# Reshaping a minibinder for an antibiotic biosynthesis monooxygenase

The target, an antibiotic biosynthesis monooxygenase from Pseudonocardiales (possibly one domain of it): MAIVVRAELRIAPGTREEFLKAATALTDAAAKEAGTLRYDWYTSDDPTEFVVIEEYADPDAALAHNQNCAVLLRRIGKVAEITSADLHGYLGPTLEAWVAERSFAHAYSPLG

The starting binder, 86 residues long: MKLSKEEKKRRNDEIYDKILPFIIKLGKFLQEGKGEEAEEEVGKELIEFLKKEGISEEEFKELAREKNNFGSWHLYLIYLEALKRQ

Co-folded model of the target and the binder:
Amino acid sequence: MAIVVRAELRIAPGTREEFLKAATALTDAAAKEAGTLRYDWYTSDDPTEFVVIEEYADPDAALAHNQNCAVLLRRIGKVAEITSADLHGYLGPTLEAWVAERSFAHAYSPLG
Amino acid sequence: MKLSKEEKKRRNDEIYDKILPFIIKLGKFLQEGKGEEAEEEVGKELIEFLKKEGISEEEFKELAREKNNFGSWHLYLIYLEALKRQ
């Protein structure tokens, strides 16, 4: 069952170039991962706000992306904070626990 | 002696950078289909590493919670399972 994630991030002022470099590298890495089906970045008229939409074939694929890209995600974490994360699908115990520990994160099960 | 919030954050950042290799190692094993054996091996290595670094279970949990990589939380859960098997 596919996992869909929408995350909102806010970057520190003056870090846009560093953030975009890491985000571009993440997109490139995601394109090479068989289980990562979508990895799209979006911006707004607020230059510090970004959204990423990610899709994974299953929960293990989501874990694998995060593990494979741990260094790049660490670089993102130095310049940005996640302000919202909505995870959709049958998440499995690890992703469910991840959501349960974070007030900015929410889980949504498939309808039906 | 207690660390300030800023000093604790710096310590957590330094320790997390040392944890990253474990996250990457786990990812490679899982992509190779080595599942539960890989998790058990990584869990044992984590126990020895955290003992060497003087990091408690509660400190590791807080570190894994603060860092938002799905793999860091997965690593914490693997560590807990390894502790139960001691």

The site spans two helical stretches of the target, one carrying N66, Q67 and R74, the other L95, W98 and E101. The binder meets it with helix 1, helix 4, and the end of helix 3 with its following loop.

All structures and binding changes here are computed, with nothing measured at the bench. Each round is compared with the parent sequence, the best design so far.

## Round 1: F70L/H74Q

Predicted affinity is lower with these helix 4 substitutions. Leucine keeps F70's contacts with target L95 and W98 and adds L63, but loses A62 and L87. Glutamine preserves H74's hydrogen bond to target Q67 but leaves L63 and T94. Reduced nonpolar contact may explain the decline.

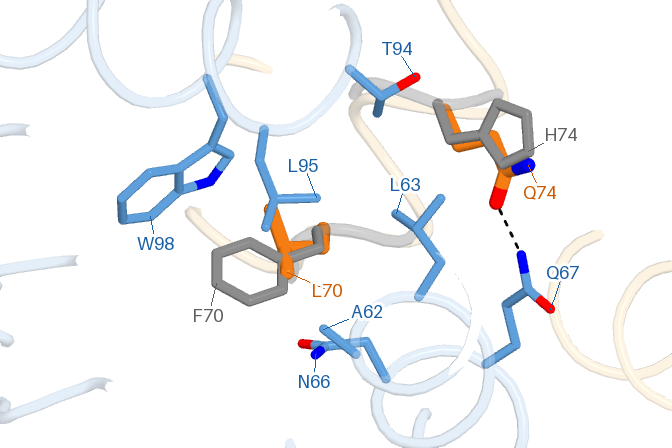
F70L/H74Q near target L63, Q67 and W98, with old side chains gray, new ones orange and target residues blue. Here and below, any dashes link polar atoms that lie close in one sampled model; the description keeps to bonds found in a majority of the models.

## Round 2: N68Q/F70A

This variant is expected to be a weaker binder. In the binder's loop, glutamine trades a hydrogen bond to target R102 for one to the I82 backbone. Alanine cannot reach target A62, L87 or L95, probably leaving the hydrophobic patch underfilled.

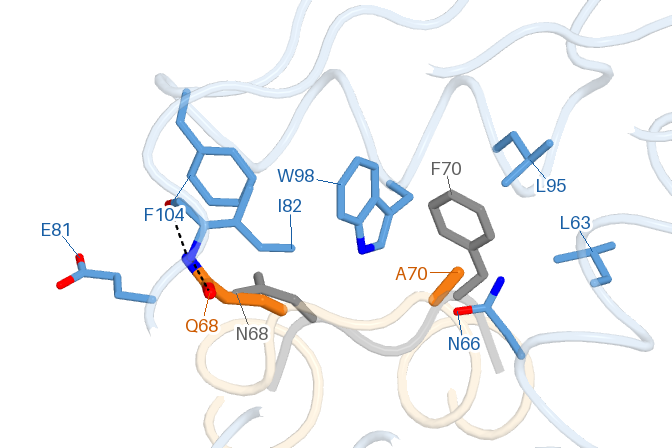
N68Q/F70A with target I82, L95 and W98.

## Round 3: D17Y/F70Y

Predicted affinity falls sharply, and the binder cannot be reliably placed. D17Y removes a helix 1 salt bridge to target R74, while F70Y adds a hydroxyl in largely nonpolar surroundings. Either could be responsible.

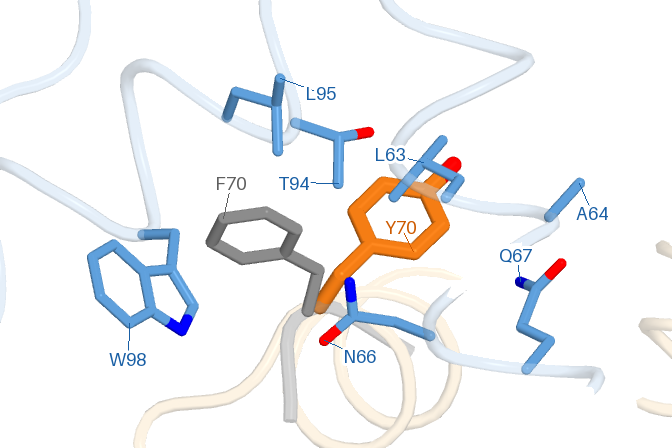
F70Y overlaid on the parent's pose, near target N66, L95 and W98.

## Round 4: G71T/W73G

This helix 4 pair is predicted to be very harmful, leaving the binding mode uncertain. Glycine removes the ring that lay against target A97, W98 and E101, and tends to destabilize helices. Threonine may crowd target N66 and Q67, which G71 only grazed.

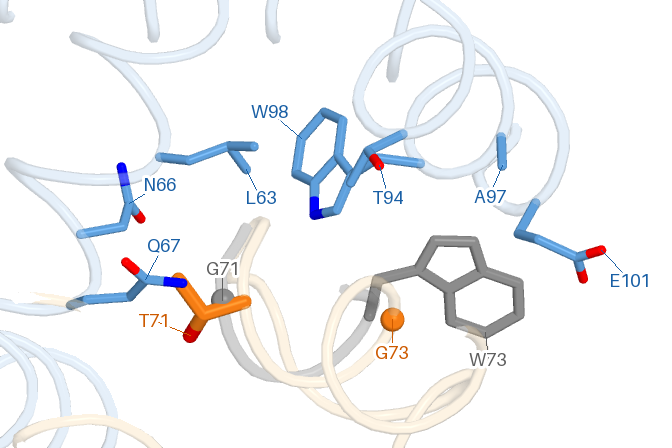
G71T/W73G with target N66, Q67, W98 and E101.

## Round 5: N69D/F70M

A much weaker binder is expected. Loop residue N69 hydrogen-bonded to the backbone of target N66; aspartate, lacking the amide donor, loses that bond. Methionine holds target N66, L95 and W98 but gives up A62 and L87. The two effects cannot be separated here.

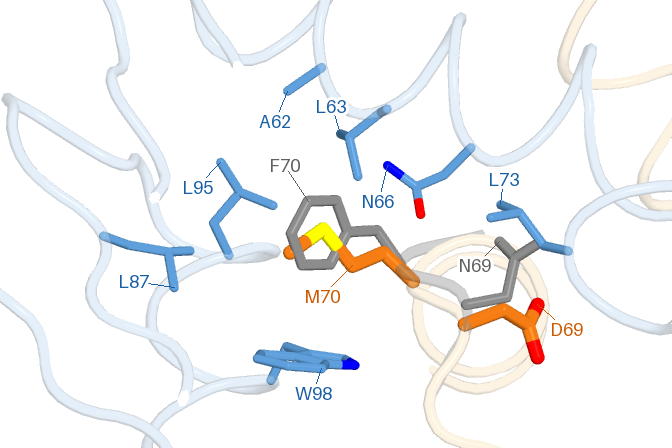
N69D/F70M with target N66, L95 and W98.

## Round 6: D17I

On its own, D17I makes predicted affinity much lower, with no dependable model of the complex. Isoleucine cannot form aspartate's salt bridge to target R74. As tyrosine also appeared in a poor variant, this parent seems to need that charge pairing.

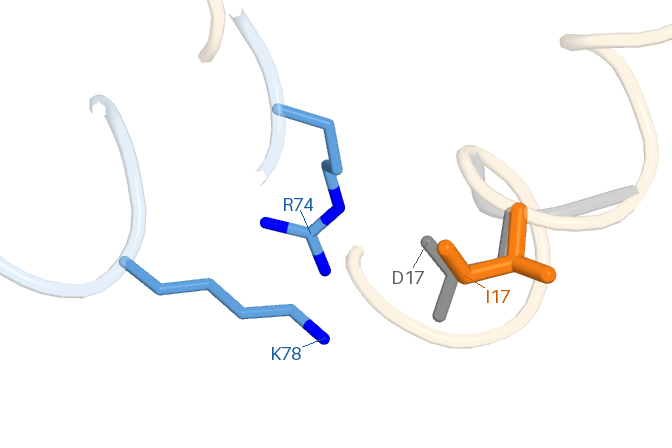
D17I overlaid on the parent's pose, near target R74 and K78.

## Round 7: Q31V/L77N

The pair is predicted to be strongly harmful, and the binder's placement becomes unclear. Q31, in helix 1, only skimmed target A64 and N68. L77, in helix 4, rested against target T94, a contact that polar, helix-disfavoring asparagine may not sustain.

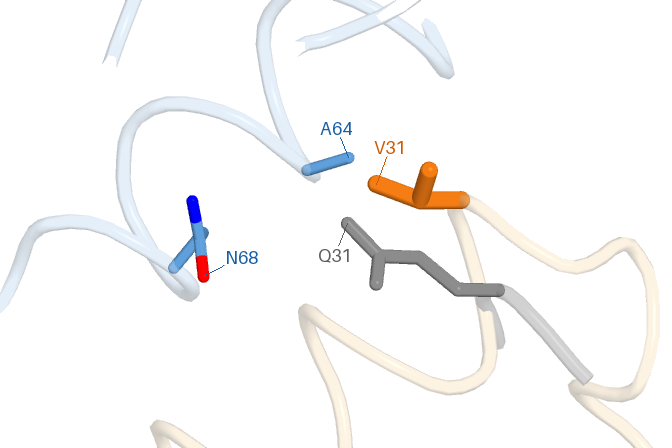
Q31V with target A64 and N68.

## Round 8: G27T/N68W

Predicted affinity is far lower. Threonine in helix 1 meets target Q67 and N68, where glycine made little contact. Tryptophan in the loop adds target L9, L73 and I76, but the side-chain hydrogen bond to R102 disappears, as does binder N69's bond to target N66. The added bulk may displace the loop.

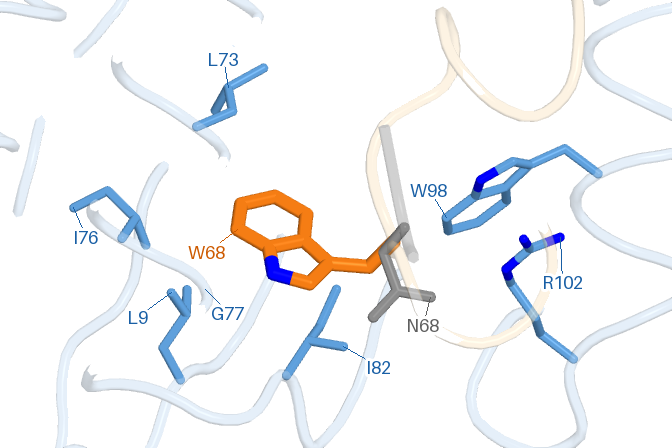
N68W with target L9, L73, I76 and I82.

## Round 9: Q31I

This substitution is predicted to be harmless but brings no gain, so the parent stays. Like glutamine, isoleucine only brushes target A64. Tolerance of a branched side chain here casts suspicion on L77N in round 7, although valine was never tested alone.

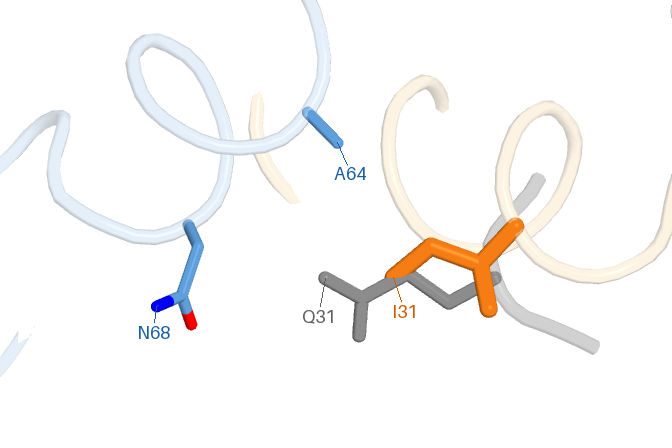
Q31I with target A64 and N68.

## Round 10: D13W

Predicted affinity is essentially unchanged, and D13W is not kept. This helix 1 position loses its salt bridge to target R74, but the ring lies along R74, G77 and K78. Contact with the long aliphatic parts of arginine and lysine may compensate.

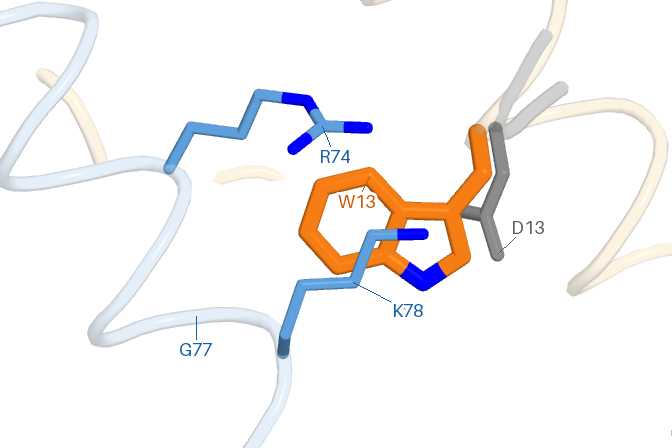
D13W with target R74, G77 and K78.

## Round 11: I23L/I24Y

Predicted affinity is higher, and this helix 1 variant becomes the parent sequence. Leucine retains the contact with target Q67, while tyrosine rests against target N68, beyond I24's reach. Binder Y16 gains a hydrogen bond to the target A70 backbone, and binder L20 shifts from target A70 to V71, suggesting a better-seated helix. Binder N69 loses its bond to target N66, so that bond is apparently dispensable.

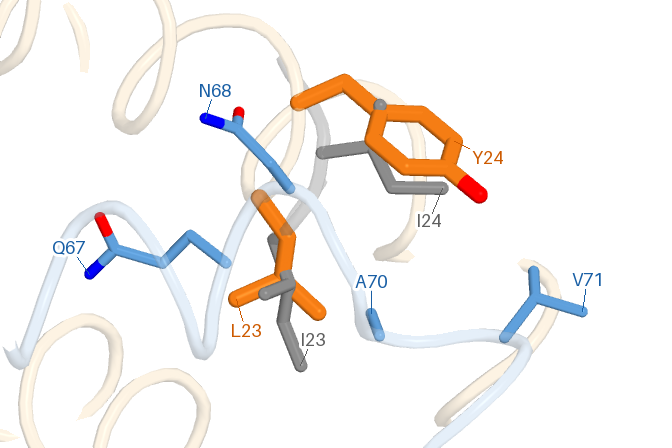
I23L/I24Y with target Q67, N68, A70 and V71.

## Round 12: K28E/R65A

The variant is expected to bind far more weakly, and its modelled position is unreliable. Alanine in helix 3 removes R65's salt bridge to target E101 and most of its bulk. K28E reverses a helix 1 charge at the fringe, near target N68. Neither is tested alone.

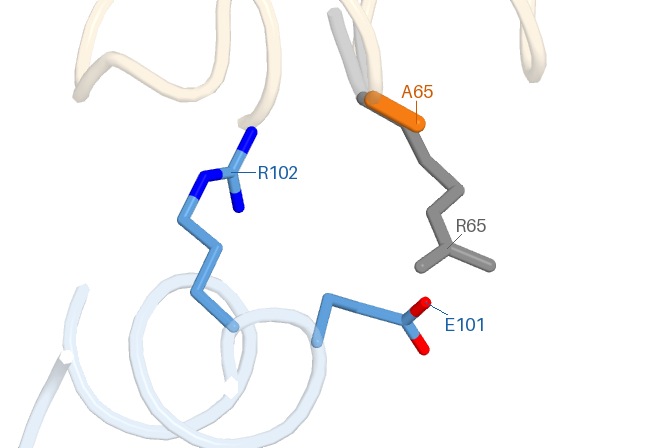
R65A overlaid on the parent's pose, near target E101 and R102.

## Round 13: L20Y

L20Y is predicted to be highly harmful, yielding no trustworthy complex. Leucine in helix 1 sat against target V71, and a larger, hydroxyl-bearing ring probably does not fit between the helices.

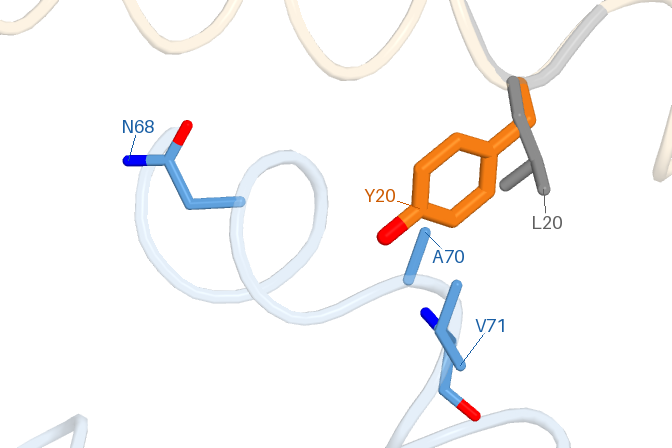
L20Y overlaid on the parent's pose, near target A70 and V71.

## Round 14: L30R/F70L

Predicted affinity drops steeply. L30, in helix 1, lay against target D60, L63 and A64. Arginine gains a salt bridge to D60 and a hydrogen bond to Q67 but leaves L63. Leucine at binder position 70 loses target V5, L87 and the backbone bond to N66. Binder Y16 also loses target A70, so the new polar bonds may come at the expense of overall fit.

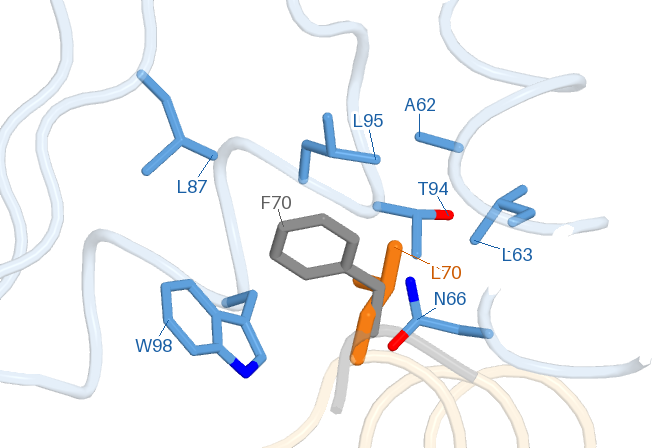
F70L with target L63, N66, L87 and W98.

## Round 15: R65F

This single substitution is predicted to be helpful and is carried forward. Phenylalanine gives up the salt bridge to target E101 and instead lies against E101 and R102, while binder W73 also reaches R102. Set beside round 12, this suggests that covering these side chains matters more than pairing charges.

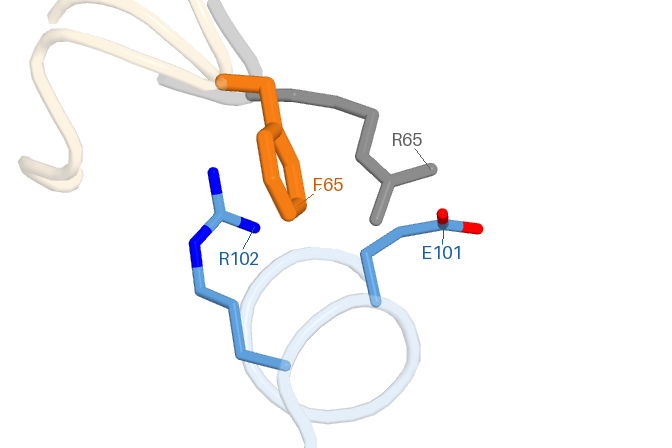
R65F with target E101 and R102.

## Round 16: L23Y/F70M

A far weaker binder is predicted, with no clear docking arrangement. L23 made only light contact with target Q67 and A70, yet tyrosine may be too large there. Methionine removes the ring that reached target V5 and L87, so the cause is ambiguous.

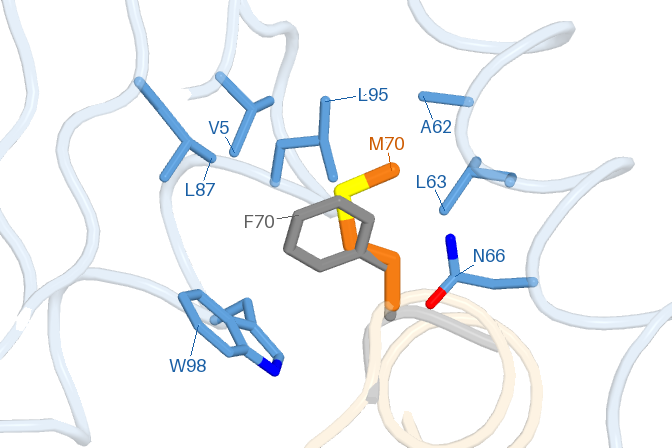
F70M overlaid on the parent's pose, near target V5, L87 and W98.

## Round 17: Y16F/F70M

This variant is expected to be a stronger binder, and both substitutions are kept. Phenylalanine in helix 1 loses the hydrogen bond to target A70 but adds contact with V71. Methionine keeps target N66, L95 and W98. Target R74 loses its salt bridge to binder D17 and gains one to binder E66. Neither substitution is isolated, but methionine is evidently acceptable here, pointing to its partners as likely causes in rounds 5 and 16.

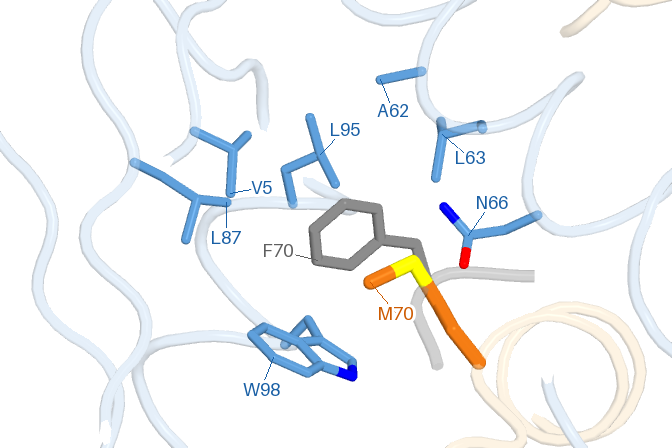
F70M with target N66, L95 and W98.

## The resulting design

The best design overall carries Y16F/I23L/I24Y/R65F/F70M: MKLSKEEKKRRNDEIFDKILPFLYKLGKFLQEGKGEEAEEEVGKELIEFLKKEGISEEEFKELAFEKNNMGSWHLYLIYLEALKRQ

Its predicted affinity is much higher than the starting binder's, and its interface is modelled with confidence.

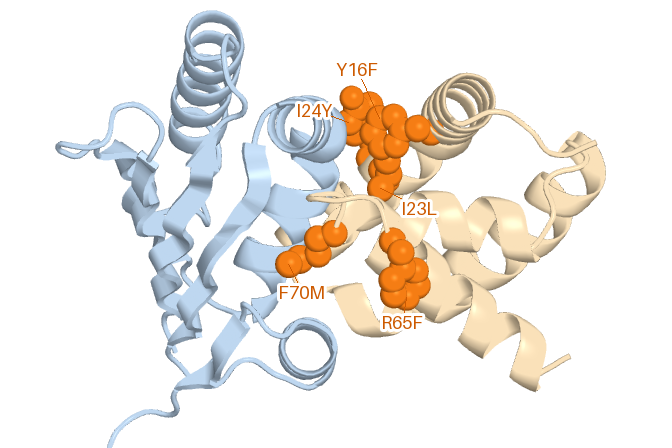
The final complex, with the target pale blue, the binder pale orange and side chains that differ from the start as orange spheres.

## What this target wants

The predictions favor nonpolar coverage of both target helices. Binder F16, L20 and L23 cover target A70 and V71, Y24 meets target N68, and L30 covers target L63 and A64. Around target W98, they favor methionine or phenylalanine at binder position 70 and tryptophan at 73, with H74 against target L63 and T94. At binder position 65, beside target E101, phenylalanine is preferred to arginine.

Target R74 appears to want acidic partners, supplied initially by binder D13 and D17 and finally by D13 and E66. Binder positions 13 and 31 tolerate some change.

The clearest things to avoid are tyrosine at binder position 20 and removing D17 when no other acid takes over. Paired substitutions also caution against stripping the side chains at binder positions 65, 70 or 73, adding bulk at 23, 27 or 68, and making 30 or 77 polar. Extra contacts or salt bridges alone do not ensure higher predicted affinity.